Side-chain swaps in a minibinder against a Verruc_Plancto-restricted protein

A methionine sits at the heart of this site on the Verruc_Plancto-restricted protein, just past a short loop between helices. A histidine and a tyrosine precede the loop, and a valine, a leucine and a tryptophan follow along the methionine's own helix. The binder is a 72-residue minibinder. All structures here are predictions, and every shift in binding is a model's assessment of them, not a measurement.

Target sequence, possibly one domain of the protein: MSLRDDLAEVLSRDPRYPIQAYAFVLEALESTKIDKKKSRARVQPRGKAPKKGLAASRHVTGRELCEGARRLALDHYGLMAISVLALWNIRSTSDIGEIVYNLIASGDLEKTPTDSRADFDNVFTFDEALRRNYVMALDEVA

Starting binder: MARSVRIIEKMLDLMKGDKGSPLYKMLEALKAELEEYDTPAQDERNLKQLKRALVEFVEDPKLLKEVEKAFH

The predicted pose of the binder on its target:
């Protein structure tokens, strides 16, 4: 079954978020997994046997996903990031959580027993993370 | 004037019949921020980000053709 067919079912059940919102969160998740993999490779000396719990360390937490979504939104949209997310009805980190749990319910994502929808509540405000801190970084380059 | 700002001005002019739209309002706000923060080092990144947003949100085929021309 194609991803488009899966997303069509999700959109039918919850019309709050367009397909682009789900595509964005899935891309943010994938980019975060890649970033975590690179970080583990740098800190693990070559030649060590794989440790128990390596699969658990590959899991992306709600906070990690929100930070990955922040990075992706700024990379793709810069100063437009808040406005673009608002066009997709993603107005807070809690909305990212709603999208994730819709994907879990459809079977497109898996959760661990320690994952909670509340992990996405108030991780950061969009004004601070996507506007103020980004604008400050631009000023430092000037 | 930065190329990103010139493209936004053209888009706003082409969309003046739709000033209430979320896209129009987003472009107005972006123009103001770019005029304050735009530097030569940022212009290439700003152009890529602007093109991505316009391609994503412009649905009118005539307007989308103008987007493609602006970034050629």
């Amino acid at each position: 079954m194609s991803l488009r067919d899966d997303l069509a079912e999700v959109l039918s059940r919850d019309p709050r978020y367009p397909i682009q919102a789900y595509a964005f969160v899935l891309e943010a998740l994938e980019s975060t997994k890649i970033d975590k993999k690179k970080s583990r490779a740098r800190v693990q000396p070559r030649g060590k046997a794989p440790k128990k719990g390596l699969a658990a360390s590959r899991h992306v937490t709600g906070r990690e996903l929100c930070e990955g979504a922040r990075r992706l939104a700024l990379d793709h949209y810069g100063l437009m990031a808040i406005s673009v997310l608002a066009l997709w009805n993603i107005r807070s980190t809690s909305d990212i959580g709603e999208i994730v749990y819709n994907l879990i319910a459809s079977g497109d994502l898996e959760k661990t027993p320690t994952d909670s929808r509340a992990d996405f509540d108030n991780v950061f405000t969009f004004d601070e993370a996507l506007r103020r801190n980004y604008v400050m970084a631009l000023d430092e380059v000037a | 004037m930065a190329r990103s700002v010139r493209i936004i001005e053209k888009m706003l002019d082409l969309m003046k019949g739709d000033k209430g739209s979320p896209l129009y309002k987003m472009l107005e706000a972006l123009k103001a921020e770019l005029e304050e923060y735009d530097t030569p080092a940022q212009d290439e990144r700003n152009l890529k980000q602007l093109k991505r947003a316009l391609v994503e949100f412009v649905e009118d085929p005539k307007l989308l053709k103008e987007v493609e021309k602006a970034f050629h």

The starting binder meets the target with two helices. On helix 2, P22 lies against target L87, M26 against S83, L30 against L79 and M80, L34 against L79 and Y37 against V135, while E33 forms a salt bridge with target R131. On helix 3, Q42 reaches target L138, and Q49, L50, R52, A53, E56 and F57 cover the target stretch from L74 to W88. Each step makes one swap in the current lead, initially this design, and is judged against it.

With R52A, predicted binding comes out far weaker than for the current lead. The arginine on binder helix 3 lies against target H76 and Y77, and with alanine there the model cannot place the binder with confidence. Arginine's long chain and flat charged end suit aromatic rings, and a methyl group probably leaves them uncovered.

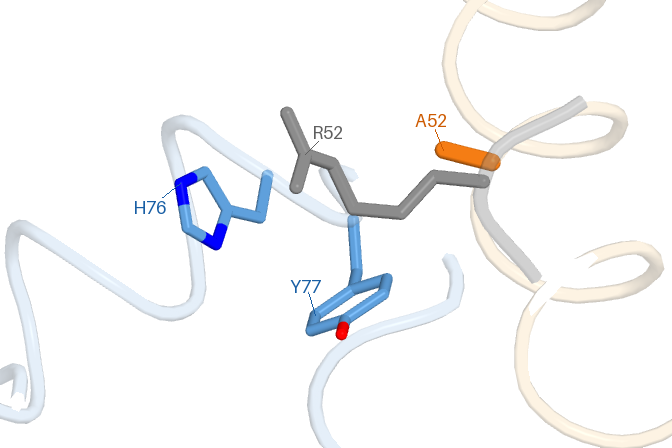
R52A beside target H76 and Y77, with the old side chain gray, the new one orange and target residues blue. In every panel, a dashed line is a polar contact in that particular model; the text counts only contacts that most of the models share.

The F57Y variant is scored; the predicted verdict is detrimental. Binder F57, on helix 3, rests on target V84, L87 and W88. Tyrosine adds only a hydroxyl, which may be hard to accommodate at the tip of a ring in this largely nonpolar patch. The variant's pose is too uncertain to confirm that.

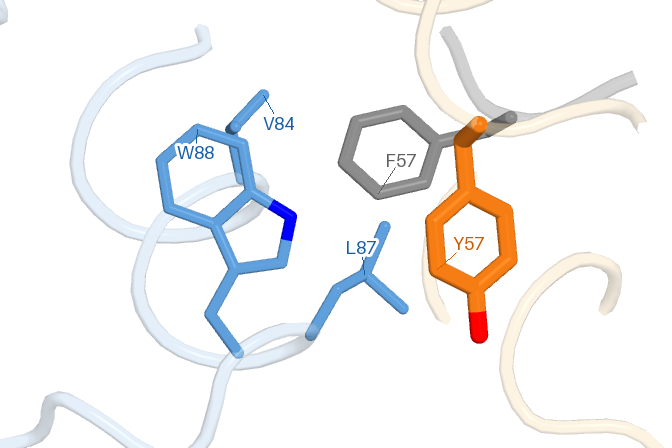
F57Y with target V84, L87 and W88.

When Q49L is introduced, the modelled complex is much weaker. Binder Q49, on helix 3, hydrogen-bonds to the backbone of target L74 and D75 and leans on H76 and Y77. A leucine side chain cannot make those bonds, and no reliable pose emerges. The amide may serve to fix the binder at the end of this target helix.

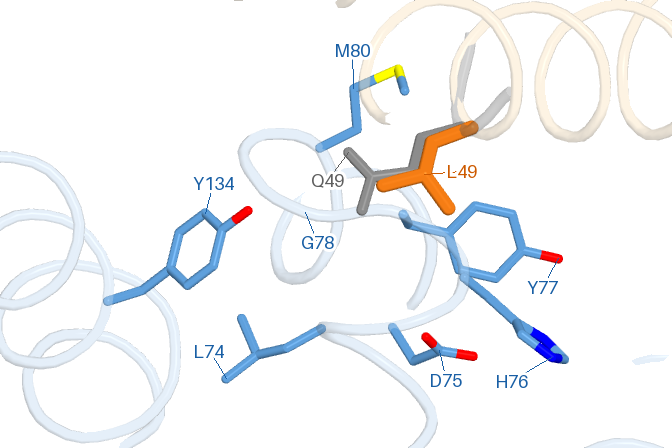
Q49L laid onto the earlier design's pose, among target L74 to G78, M80 and Y134.

With Q49F, computed binding falls below that of the current lead. The ring keeps contact with target H76 and Y77 and reaches M80, but the backbone hydrogen bonds disappear, and binder A53 loses touch with Y77. Aromatic packing seems to repay only part of what the glutamine supplies.

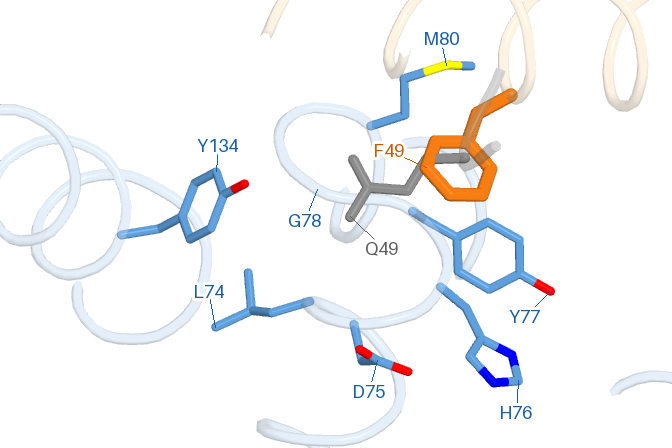
Q49F surrounded by target L74 to G78, M80 and Y134.

Scoring A53W gives a strongly detrimental prediction. The small alanine on binder helix 3 fits against target Y77 and M80, whereas the tryptophan variant has no dependable placement. The likely cause is a lack of room for an indole where the two proteins approach so closely.

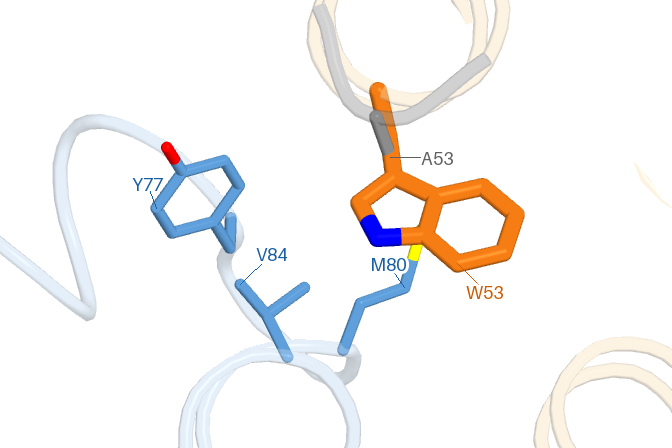
A53W near target Y77, M80 and V84.

When Q49I goes in, the complex is predicted to be far weaker. Like leucine, isoleucine has no side-chain group to bond with the backbone of target L74 and D75, and again the binder's position is unresolved. Every nonpolar replacement tried here does worse, which points to the glutamine's hydrogen bonds as the missing feature.

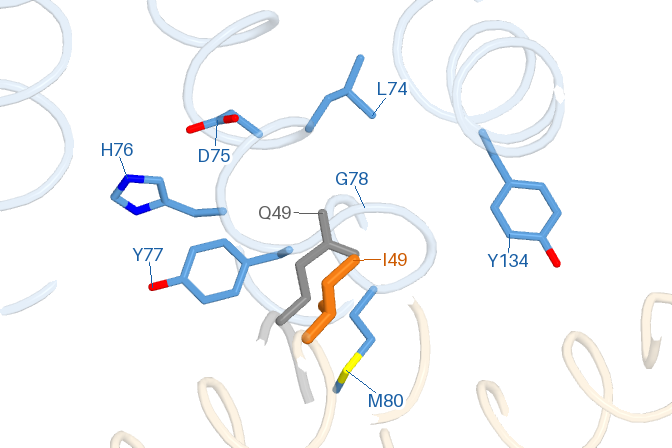
Q49I alongside target L74 to G78, M80 and Y134.

With R52D, expected binding is far below the current lead's. Aspartate is short and negative, a poor stand-in for an arginine stretched across target H76 and Y77, and the model offers no trustworthy pose. Since neutral alanine also fares badly, lost reach is a simpler reading than charge reversal alone.

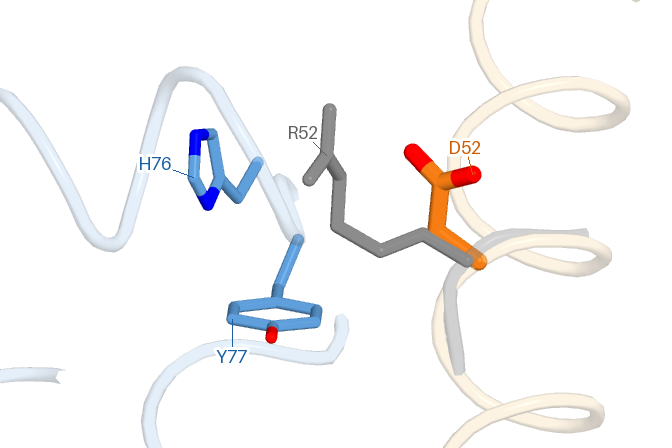
R52D next to target H76 and Y77.

The L30S variant is scored; the predicted verdict is strongly beneficial. Leucine on binder helix 2 touches target L79 and M80, while serine keeps only M80. A shed contact does not itself explain the gain, but the leucine may crowd this spot, with the smaller residue letting the helix settle. L30S is carried forward in the new current lead.

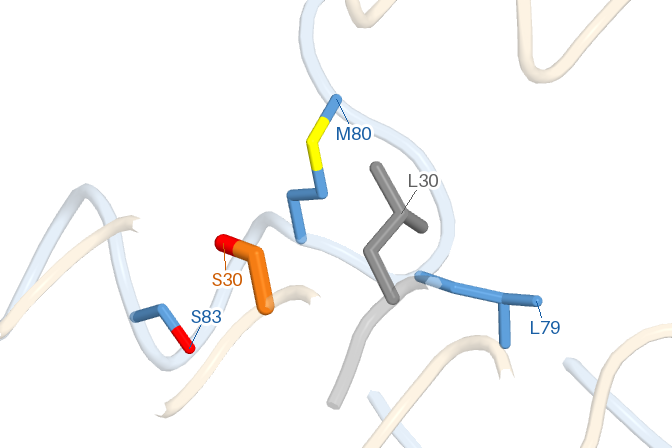
L30S facing target L79, M80 and S83.

When P22M is introduced, the modelled complex is about as tight as before. Proline on binder helix 2 only grazes target L87 in the current lead, and methionine just brushes A86 and L87. Elsewhere, binder L34 gains target M80 while binder Y37 loses target R131. The position looks peripheral, and the swap is not kept.

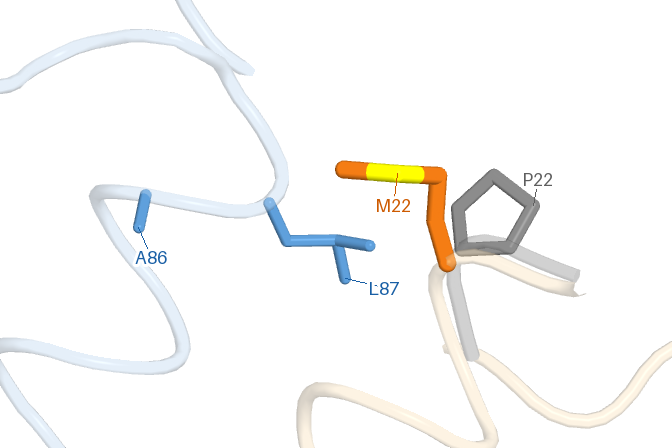
P22M by target A86 and L87.

With E33M, predicted binding comes out about equal to the current lead. The glutamate on binder helix 2 gives up its salt bridge with target R131, and methionine lies against L79 and R131 instead. Nonpolar contact may offset the lost charge pair, or the pair may contribute little. E33 stays.

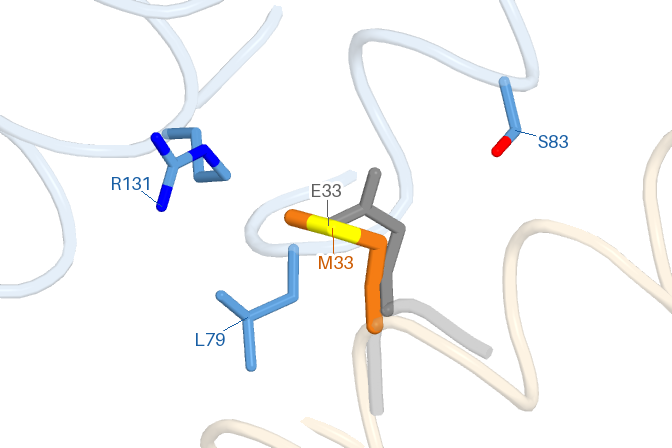
E33M with target L79, S83 and R131.

Scoring E33V returns a prediction of no real consequence. Valine touches target L79 and cannot form the salt bridge, but binder Y37 now hydrogen-bonds to target R131 and binder L34 picks up target M80. The neighbours appear able to compensate, so a negative charge looks optional here. The current lead is unchanged.

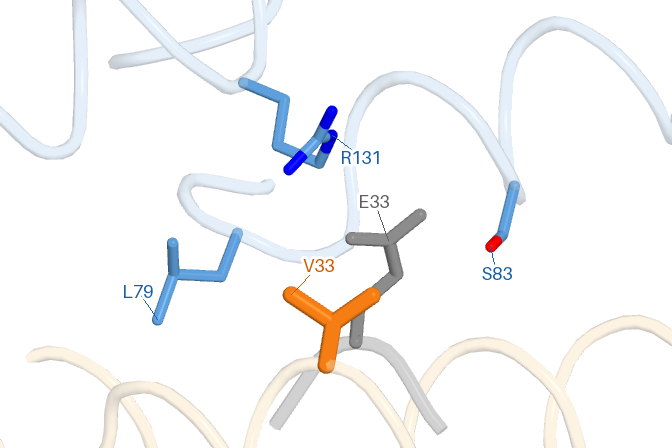
E33V near target L79, S83 and R131.

When M26V is introduced, the computed strength of the complex is essentially no different. Methionine on binder helix 2 spans target S83, V84 and L87, and the shorter valine misses V84. Binder P22 settles onto target L87, and binder E36 forms a salt bridge with target R131 as binder Y37 leaves it. These shifts may cancel out, and M26 is retained.

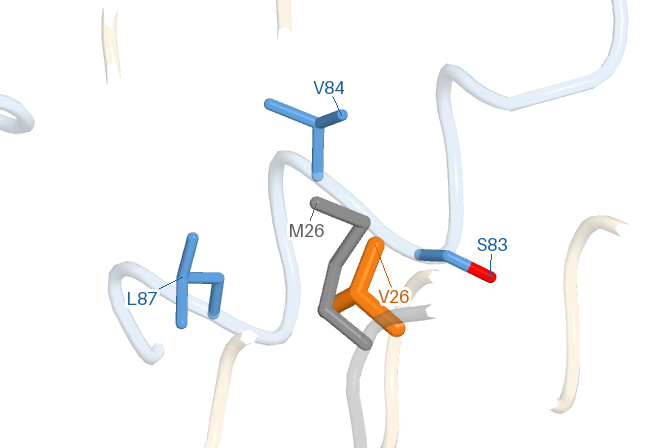
M26V opposite target S83, V84 and L87.

With L50F, modelled binding comes out much weaker than for the current lead. Both side chains sit against target M80 from binder helix 3, so the contacts do not account for the drop. One possibility is that a broad, rigid ring fits the space beside the methionine less well than leucine does.

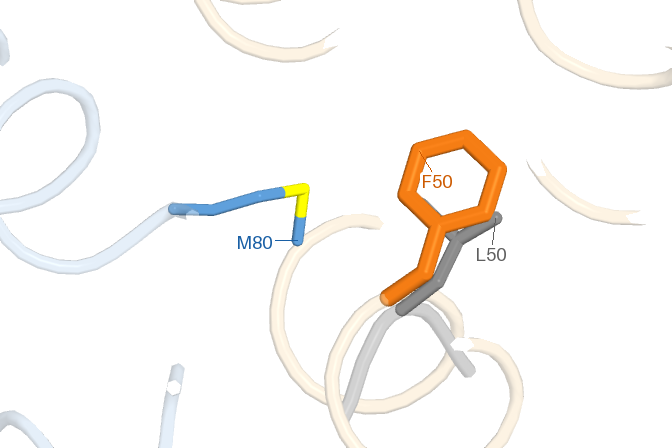
L50F against target M80.

The E33W variant is scored; the predicted verdict is severely detrimental. Tryptophan trades the salt bridge for contact with target L79 and R131, much as methionine does, but binder Y37 now loses both of those residues. Binder P22 gains target L87. Given that methionine and valine are tolerated, the harm probably comes from the indole's bulk displacing Y37.

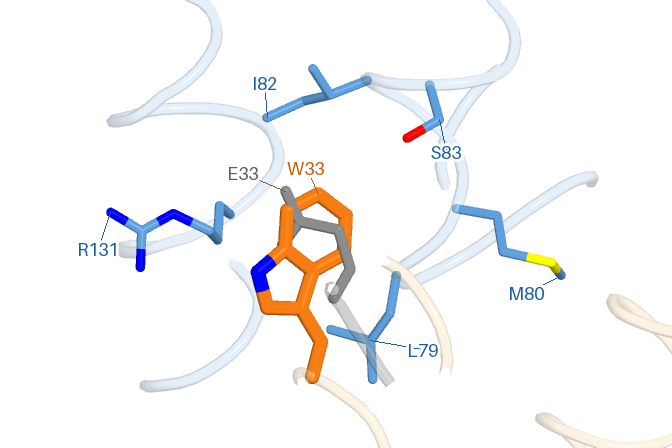
E33W among target L79, M80, I82, S83 and R131.

When A53G is introduced, the predicted complex is weaker. In the current lead the alanine's methyl group rests on target Y77, which glycine scarcely reaches. Glycine also tends to loosen helices, so both the lost packing and a less stable binder helix 3 could contribute.

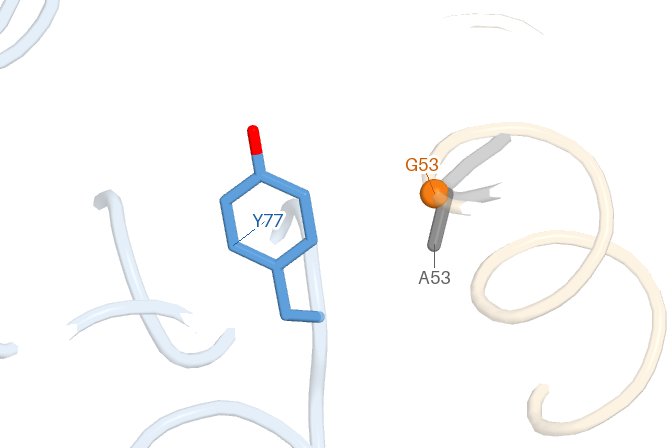
A53G beside target Y77.

With A53Y, computed binding drops far below the current lead. Tyrosine meets target M80 and V84 in place of Y77, and binder R52 comes off Y77 too. At target R131, binder E36 gains a salt bridge and binder Y37 loses contact. Together with the tryptophan result, this suggests that a large ring at 53 pushes helix 3 out of its seat.

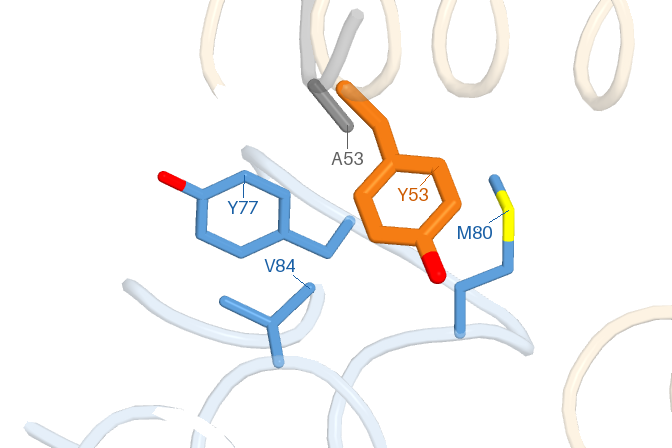
A53Y with target Y77, M80 and V84.

Scoring Y37D gives a detrimental prediction. Tyrosine on binder helix 2 covers target L79, R131 and V135, whereas aspartate holds no lasting contact, and binder Q42 also slips off target L138. An acid might seem a natural partner for R131, but no salt bridge appears. This patch seems to favor the ring's reach and broad surface.

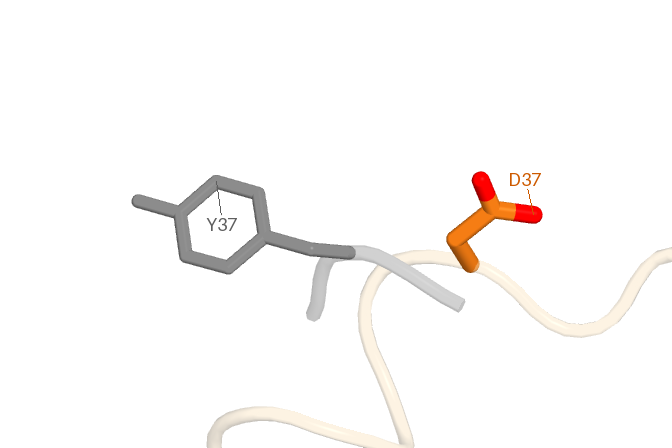
Y37D with the old binder laid onto the new pose and no target residue near enough to draw.

When D38G is introduced, the modelled complex is tighter. This binder loop position only skims target L79 before and after, so the contacts leave the gain unexplained. Glycine may let the loop turn more easily, or removing a charge near a nonpolar residue may help. D38G joins L30S in the current lead.

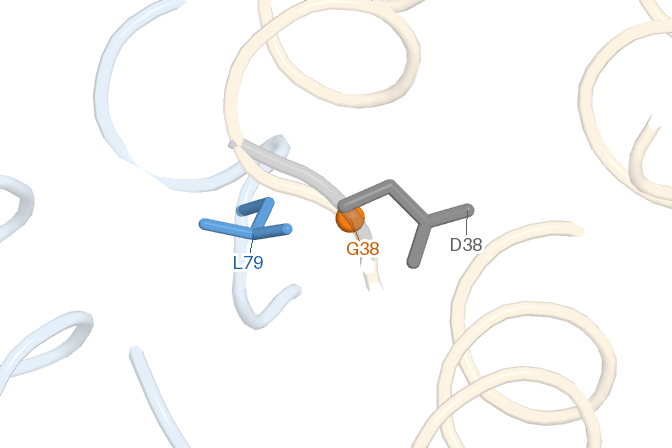
D38G near target L79.

With F57N, predicted binding comes out stronger than for the current lead. Phenylalanine here touches target Y77, V84, L87 and W88; asparagine keeps L87 and W88 and adds a hydrogen bond to W88. Binder E56 gains a backbone hydrogen bond with target Q20, while binder Q42 loses target L138. The new bonds plausibly outweigh the lost packing. Tyrosine's poorer result, though in the starting background, suggests that the size and placement of a polar side chain matter. F57N is kept.

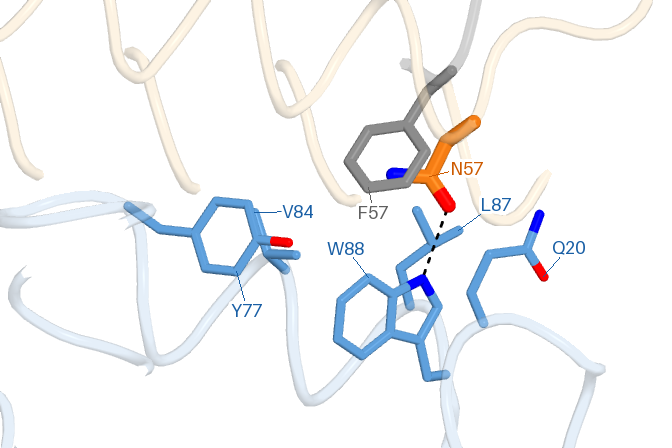
F57N with target Q20, Y77, V84, L87 and W88.

The best design overall carries L30S, D38G and F57N. It is predicted to bind far better than the start, and its interface is modelled with confidence. In that structure binder S30 also hydrogen-bonds to target S83, and binder E56 to target Y77.

Final binder: MARSVRIIEKMLDLMKGDKGSPLYKMLEASKAELEEYGTPAQDERNLKQLKRALVENVEDPKLLKEVEKAFH

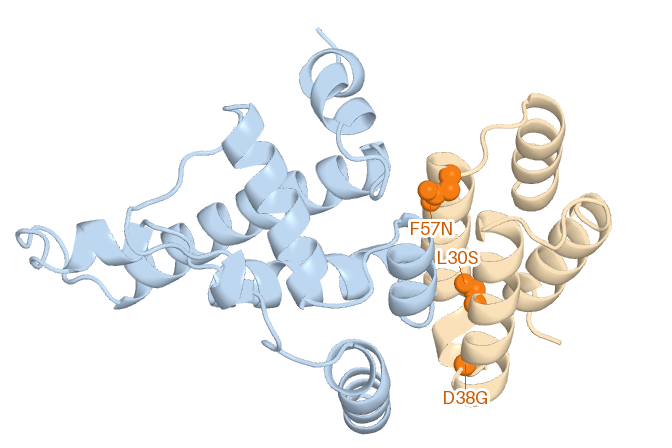
The whole final complex, with the target pale blue, the binder pale orange and the side chains that differ from the start as orange spheres.

The predictions favor a binder whose helix 3 fits closely over target L74 to M80. Position 49 wants glutamine, apparently for its bonds to the target backbone, and 52 wants arginine's reach across target H76 and Y77. Leucine suits position 50 against target M80, and alanine at 53 does better than either glycine or a large ring. At 57, a compact amide that bonds to target W88 is preferred to phenylalanine.

On helix 2, the predictions favor a small polar serine at 30, beside target M80 and S83, and tyrosine at 37 over target L79, R131 and V135, followed by glycine in the loop at 38. Positions 22 and 26 tolerate the swaps tried, and 33 accepts glutamate or a moderately sized nonpolar side chain. The choices to avoid are nonpolar residues at 49, short ones at 52, aspartate at 37, tyrosine at 57, and aromatic bulk at 33, 50 or 53.